Designing a nanobody against a bacterial DUF59 domain-containing protein

The surface that the binder covers on this bacterial DUF59 domain-containing protein consists mainly of beta strands, bordered by loops and small parts of helices. It presents a mixture of acidic, neutral polar and hydrophobic side chains.

The target sequence is: MALTQEQETQIRERLMTVYDPELGIDIINLGLVYGIDRDDEGNVLITMTLTSPGCPIGPMLEEMIRDRLSELPFVKETYVQLVWQPRWDPRVHCSEEAKLALGIWE

The starting binder, a nanobody of 122 residues, is: QVQLQESGGGLVQAGGSLRLSCAASGTTSGILRMGWYRQAPGKERELVASINSNGAPIYADSVKGRFTISRDNAKNTVYLQMNSLKPEDTAVYYCAVTSFRRGGGPTLVSYWGQGTQVTVSS

The predicted pose of the binder on its target:
């Protein structure tokens, strides 16, 4: 089943409380989350990347994401799939707020 | 189990267009994402595009603006419209589906088509 607009918004709001520990910016504003999916049973798939492929924080972020989304009543289980395409590019993927925080502006 | 049937590959001159199709059958109710990957000789398989059930796409940087992915949920079919083709797009293109597998522990499972050759001549 597809997510409703409201469900997707609630998921994104919870993901905004999951921070990259080195950059101090949440994974939504960093643009690391590429997709959100939900099946008929309430299992959620987060398709995302990391700031680099060798980053050791993937398992920690996955656990944080699972924990935060477990607070939502329509979420049964949460899974994270790491992908490396498109490559994360802060100039393209970051929100305006994140770009400012990272010093990526004119 | 999900079975995938690809079509639409072939030989085309640079600047041309092709449209790939992939129909999924079998146990399709658990499909989360459908998409296309490609593998050129001597290179790793890479994402081209994927799309979720709401129609939200993900594109590789190398194909943005040239390729369009779409999905017909009623037919469990994913399409890839490939425009402005370049010789570097030459590869075997694989349809892929991501689904949850149930059992002792939850697991993401990918199902793959047999692949269709796309060759772009200069």
């Amino acid at each position: 089943m597809a997510l409703t607009q409201e469900q997707e918004t609630q998921i994104r709001e919870r993901l905004m409380t999951v921070y990259d520990p080195e950059l101090g910016i949440d994974i939504i504003n960093l643009g690391l989350v590429y997709g959100i999916d939900r099946d008929d049973e309430g299992n959620v798939l987060i398709t995302m990347t990391l700031t680099s492929p060798g980053c050791p924080i993937g398992p920690m972020l996955e656990e944080m994401i699972r924990d935060r989304l477990s607070e939502l009543p329509f979420v049964k289980e949460t899974y994270v799939q790491l992908v490396w395409q498109p490559r994360w590019d802060p100039r393209v993927h970051c929100s305006e707020e994140a770009k400012l925080a990272l010093g990526i502006w004119e | 189990q999900v079975q995938l049937q690809e079509s639409g590959g072939g030989l085309v001159q640079a600047g041309g267009s092709l449209r790939l199709s992939c129909a999924a059958s079998g146990t399709t109710s658990g499909i989360l994402r459908m998409g296309w990957y490609r593998q050129a000789p001597g290179k790793e398989r890479e994402l081209v595009a994927s799309i979720n059930s709401n129609g939200a796409p993900i594109y590789a940087d190398s194909v943005k603006g040239r390729f369009t992915i779409s999905r017909d949920n009623a037919k469990n079919t994913v399409y890839l419209q490939m425009n402005s083709l370049k010789p570097e797009d030459t590869a075997v293109y694989y349809c892929a589906v991501t689904s949850f597998r149930r059992g002792g522990g939850p697991t993401l499972v990918s199902y793959w088509g047999q692949g269709t050759q796309v060759t772009v001549s200069s």

Residues are numbered sequentially along each chain, not by an antibody scheme, and CDR1, CDR2 and CDR3 are the nanobody's variable loops. All structures here are predicted, and every binding outcome is computed from them, not measured. Each variant is made from the baseline, the best design so far, and compared with it.

Variant 1. Two changes, p.Arg102Lys and p.Pro106Val, are made together in CDR3. The starting design cannot be placed reliably on the target, so neither original residue has assignable contacts. Relative to the baseline, the pair makes a better predicted binder, and both changes are carried forward. Lys102 forms salt bridges with target Asp39 and Glu41, while Val106 rests against target Asn43 and Tyr79 and makes a backbone hydrogen bond to the latter. Replacing proline frees a backbone amide and may let the loop settle beside the strand, but neither change can be credited alone.

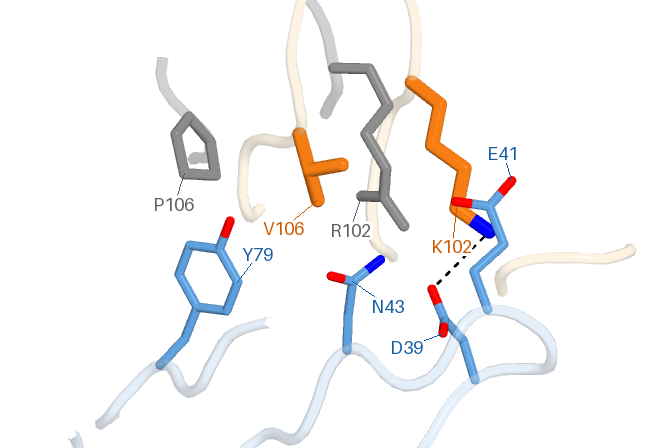
The p.Arg102Lys and p.Pro106Val changes, with old side chains in gray, new ones in orange, and target Asp39, Glu41, Asn43 and Tyr79 in blue. Dashes in these pictures mark polar contacts in a single prediction; only those that persist from model to model count as bonds in the text.

Variant 2. The change p.Leu108Phe replaces a CDR3 leucine that lies against target Leu45. It yields a binder predicted to grip the target far less firmly than the baseline, and Leu108 stays. No dependable binding arrangement emerges. Both side chains are hydrophobic, so the size or flat shape of the ring is the likely difficulty.

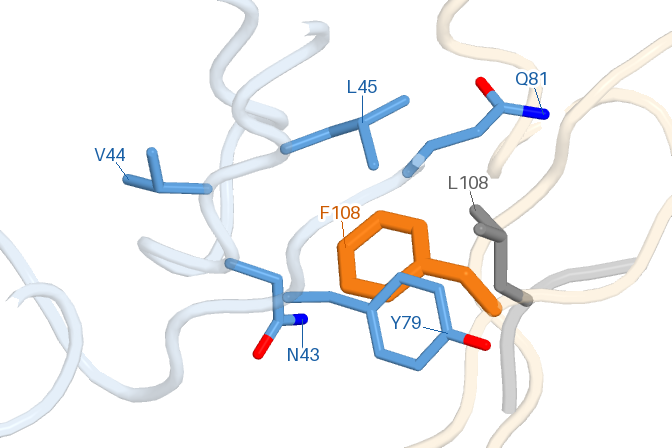
The p.Leu108Phe change beside target Asn43, Val44, Leu45, Tyr79 and Gln81.

Variant 3. In CDR3, p.Phe100Asn replaces a ring that touches target Asp39, Asn43, Val44, Leu45 and Tyr79. Adding this change to the baseline is expected to make binding much weaker, so it is dropped. The nanobody no longer has a well-defined position. A small polar amide probably cannot replace the broad nonpolar surface of phenylalanine.

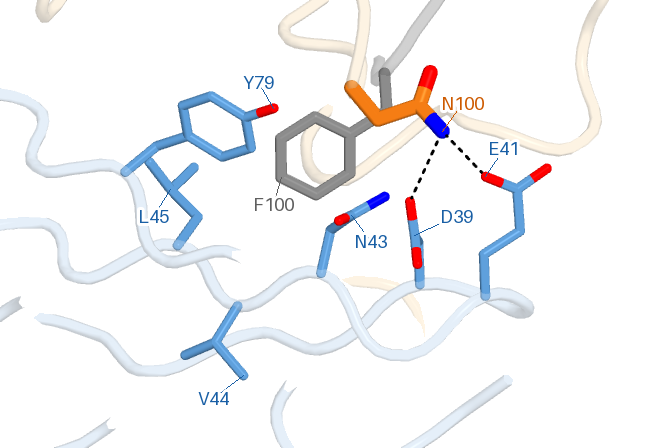
The p.Phe100Asn change among target Asp39, Glu41, Asn43, Val44, Leu45 and Tyr79.

Variant 4. The change p.Arg101Lys exchanges one basic residue for another at a CDR3 position with no consistent target contact. The predicted outcome is essentially unchanged affinity, and the baseline keeps Arg101. Lysine also finds no lasting partner and preserves the charge, which plausibly explains why the exchange matters so little.

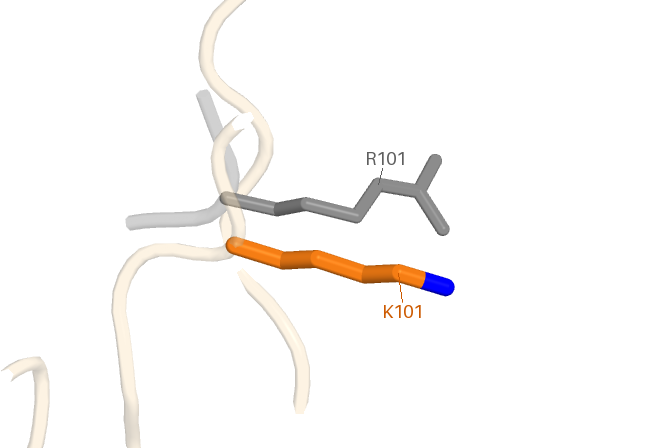
The p.Arg101Lys change, with no target residue near enough to be drawn.

Variant 5. With p.Val106Arg, arginine replaces the CDR3 valine that meets target Asn43 and Tyr79. Modelled engagement of the target wanes sharply, and Val106 is retained. The variant cannot be positioned with confidence. A long, charged side chain seems poorly suited to a place where compact valine sits against the strands.

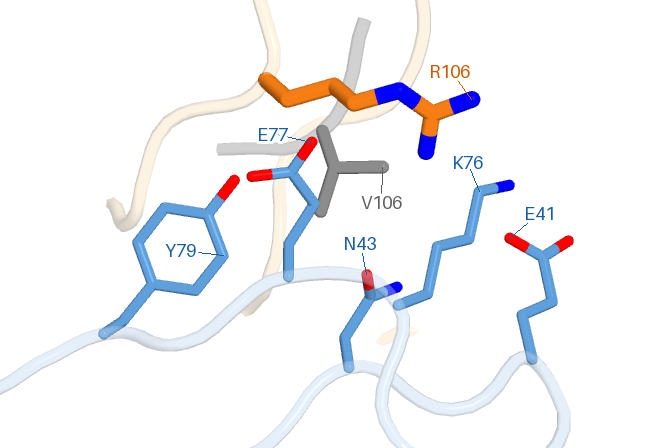
The p.Val106Arg change near target Glu41, Asn43, Lys76, Glu77 and Tyr79.

Variant 6. The change p.Phe100Leu puts an aliphatic side chain in place of the CDR3 ring that spans target Asp39, Asn43, Val44, Leu45 and Tyr79. Relative to the baseline, it makes a poorer predicted binder and is set aside. New contacts cannot be assigned reliably. The setback is smaller than with asparagine, suggesting that hydrophobicity helps here but that the ring's size and shape also matter.

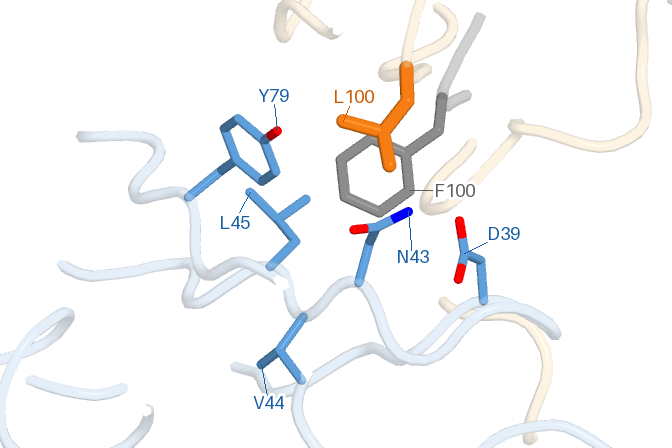
The p.Phe100Leu change with target Asp39, Asn43, Val44, Leu45 and Tyr79.

Variant 7. In CDR3, p.Thr98Asn alters a residue that only grazes target Leu45 and Gln81. The resulting binder is predicted to grip more firmly and becomes the baseline. Asn98 brushes the same residues just as lightly. Elsewhere, binder Ser53 gains hydrogen bonding to target Asp37, including through the backbone, and binder Asp61 gains a salt bridge with target Arg87, while binder Lys102 loses its bridge to target Glu41. The local contacts do not explain the gain, which may reflect a shift in how the nanobody sits.

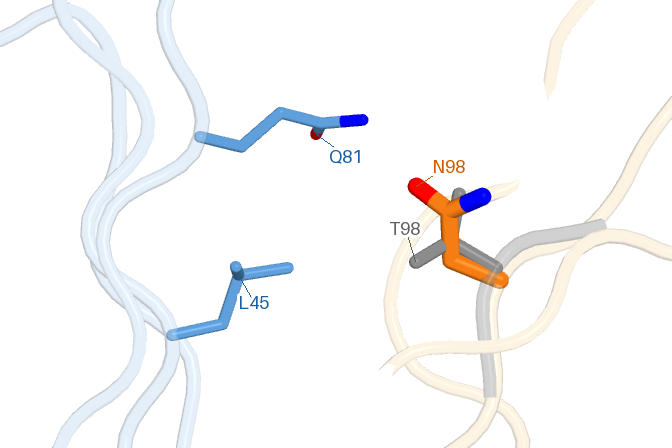
The p.Thr98Asn change beside target Leu45 and Gln81.

Variant 8. The change p.Leu32Asn affects a CDR1 leucine nestled against target Asp37, Asp39 and Leu45. Adding it is expected to weaken binding greatly, and the baseline stands. The prediction settles on no trustworthy complex. Asparagine is close to leucine in size, so the loss of nonpolar contact is the likely cause.

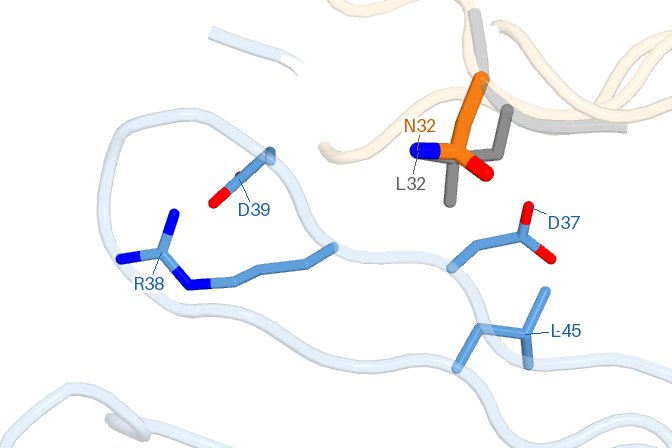
The p.Leu32Asn change near target Asp37, Arg38, Asp39 and Leu45.

Variant 9. At the same position, p.Leu32His substitutes an imidazole ring for the leucine touching target Asp37, Asp39 and Leu45. The predicted outcome is a large loss of affinity, so Leu32 remains. The binder's placement is again uncertain. Taken together, the two polar replacements suggest that this spot favors an aliphatic side chain despite the neighboring acids.

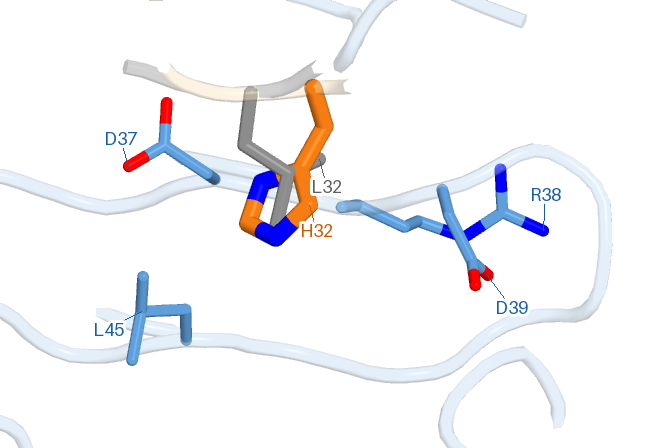
The p.Leu32His change near target Asp37, Arg38, Asp39 and Leu45.

Variant 10. In CDR2, p.Asn52Thr replaces an asparagine that hydrogen-bonds to the backbone of target Ile36 and leans on target Asp37. Computed engagement intensifies, and the change joins the baseline. Thr52 gives up that hydrogen bond and fits against target Gly35 and Asp37. Binder Leu47, in the framework, gains a backbone hydrogen bond to target Gln85, and binder Ile58 meets target Pro86. Binder Asp61 loses the equivalent contacts, and binder Arg33 loses its salt bridge with target Asp37. Short, branched threonine may suit the shallow space over the glycine, allowing the surrounding interface to resettle.

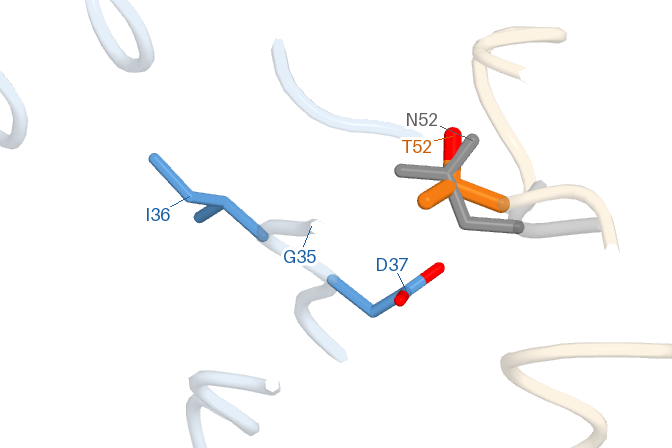
The p.Asn52Thr change beside target Gly35, Ile36 and Asp37.

Variant 11. The change p.Ala56Asn lengthens a CDR2 side chain that has no persistent contact with the target. Relative to the baseline, it makes a better predicted binder and is kept. Asn56 forms a hydrogen bond with Glu8 on a target helix. The amide probably helps by offering the carboxylate a donor that alanine's methyl group lacks.

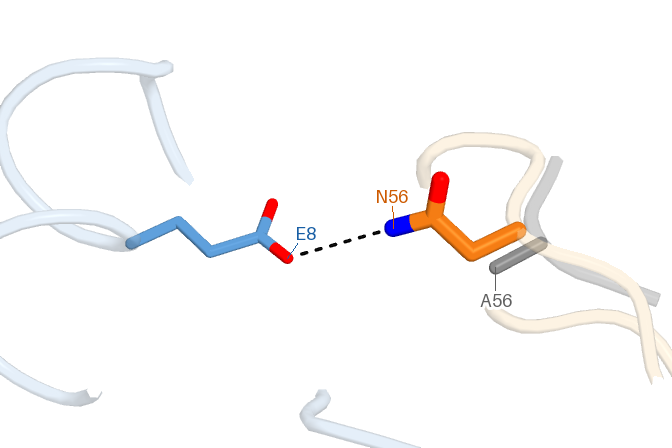
The p.Ala56Asn change with target Glu8.

Variant 12. With p.Asn56Gly, the CDR2 side chain bonded to target Glu8 is removed. This yields a binder predicted to hold the target less firmly, and Asn56 stays. Glycine, like alanine before it, makes no stable contact. The agreement supports a role for the hydrogen bond, although added loop flexibility could also contribute.

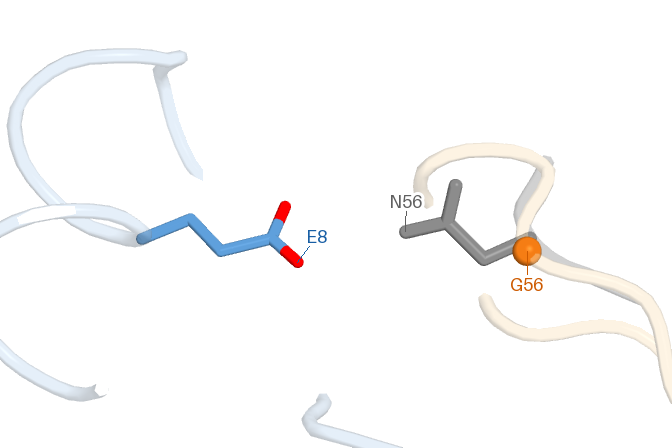
The p.Asn56Gly change with target Glu8.

Variant 13. The change p.Thr52Lys introduces a positive charge where the CDR2 threonine lies against target Gly35 and Asp37. Adding it is expected to make binding far weaker, and it is discarded. No convincing bound arrangement is found. Although an acid is nearby, lysine is probably too long for a space that accommodates asparagine and favors threonine.

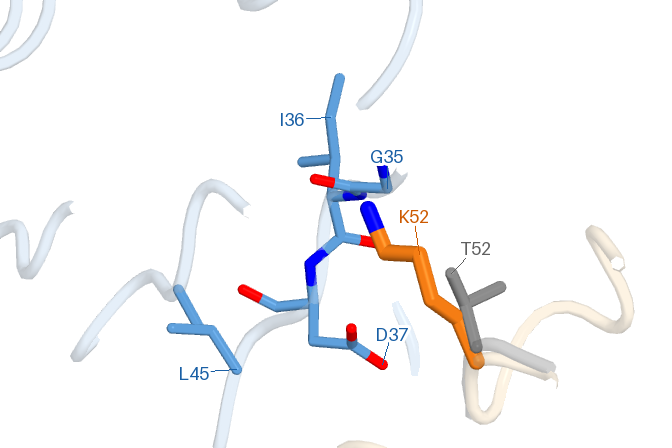
The p.Thr52Lys variant laid onto the baseline's pose, with target Gly35, Ile36, Asp37 and Leu45.

Variant 14. The change p.Leu108Phe is now made in a baseline whose CDR3 leucine touches target Leu45, Tyr79 and Gln81. The predicted outcome is a large loss of affinity, and leucine is retained. This time the complex can be modelled, with Phe108 keeping the contacts to target Leu45 and Gln81 but losing Tyr79. A large penalty in two backgrounds suggests that leucine's shape fits this patch better than a rigid ring does.

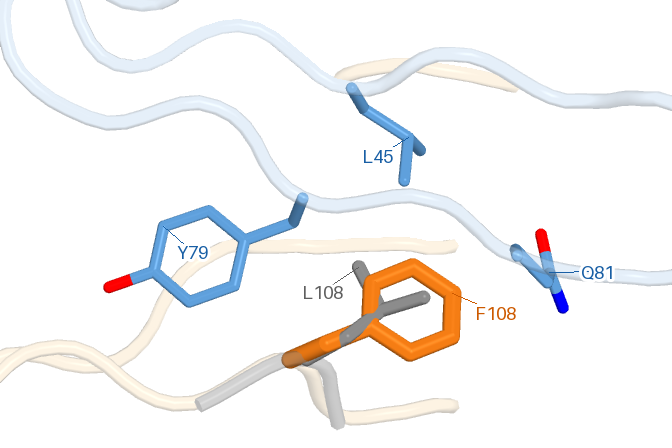
The p.Leu108Phe change beside target Leu45, Tyr79 and Gln81.

Variant 15. Here p.Arg33Leu in CDR1 is combined with p.Asn54Arg in CDR2. In the baseline, Arg33 rests on target Thr47 and Asn54 hydrogen-bonds to target Glu8. Predicted engagement wanes, and neither change is kept. Leu33 only skims target Asp37, Thr47 and Gln81. Arg54 forms a salt bridge with target Glu8, hydrogen-bonds to the backbone of target Leu3, and lies along target Leu3, Thr4, Gln5 and Glu8. Binder Asn98 also gains a hydrogen bond to target Gln81. Looser packing at position 33, or the cost of ordering a flexible arginine, may outweigh these additions, but the two changes cannot be judged separately.

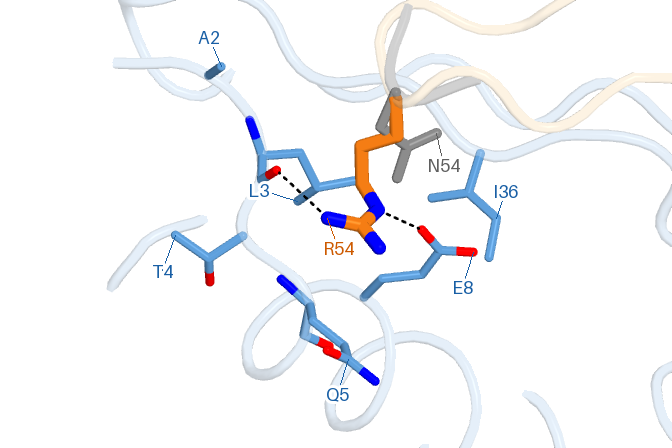
The p.Asn54Arg change among target Ala2, Leu3, Thr4, Gln5, Glu8 and Ile36.

Variant 16. The changes p.Ser53Lys in CDR2 and p.Leu108Arg in CDR3 are made together. In the baseline, Ser53 hydrogen-bonds to target Asp37, and Leu108 sits against target Leu45, Tyr79 and Gln81. The pair makes a far poorer predicted binder and is dropped. The nanobody's position on the target becomes uncertain. Each change puts a long, charged side chain into a close contact, and either or both could be responsible.

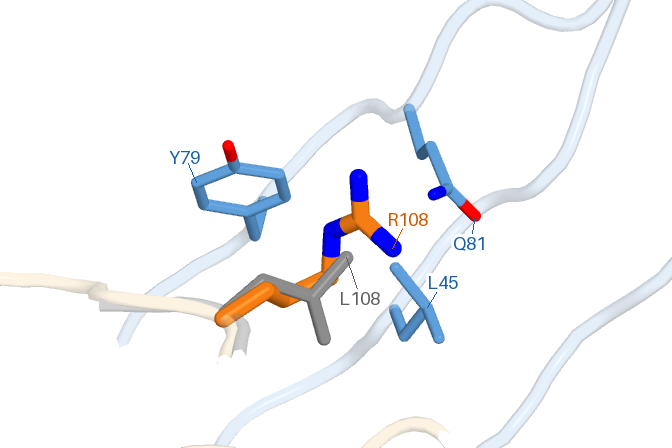
The p.Leu108Arg change, with the variant laid onto the baseline's pose, beside target Leu45, Tyr79 and Gln81.

The best design overall is variant 11, which carries p.Asn52Thr, p.Ala56Asn, p.Thr98Asn, p.Arg102Lys and p.Pro106Val. It is predicted to bind far better than the starting design, and its interface is modelled with confidence.

Its sequence is: QVQLQESGGGLVQAGGSLRLSCAASGTTSGILRMGWYRQAPGKERELVASITSNGNPIYADSVKGRFTISRDNAKNTVYLQMNSLKPEDTAVYYCAVNSFRKGGGVTLVSYWGQGTQVTVSS

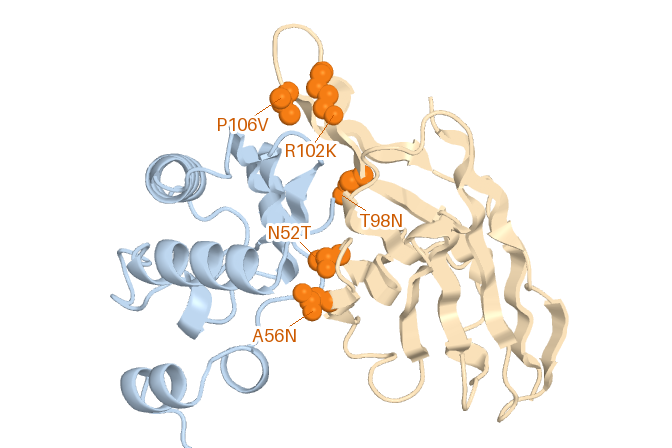
The whole final complex, with the target in pale blue, the binder in pale orange, and side chains that differ from the start as orange spheres.

For this target, the predictions favor hydrophobic side chains of particular shapes gathered around target Leu45: an aromatic ring at binder position 100 and leucines at 32 and 108. Beside them, compact binder Val106 meets target Asn43, and binder Lys102 pairs with target Asp39, although the lysine is never tested alone. Asparagine is preferred to threonine at binder position 98, apparently for indirect reasons, while position 101 accepts arginine or lysine.

In CDR2, the predictions favor short polar residues: Thr52 against target Gly35 and Asp37, Ser53 bonded to target Asp37, and Asn54 and Asn56 bonded to target Glu8. Completing the modelled interface are binder Arg33 on target Thr47, binder Leu47 on target Gln85, and binder Ile58 on target Tyr34 and Pro86.

The predictions argue against polar replacements at binder positions 32 and 100, a smaller hydrophobic residue at 100, phenylalanine at 108, and removal of the amide at 56. They also disfavor long basic side chains at 52 and 106. Despite the acids on this surface, a close fit appears to count for more than added positive charge.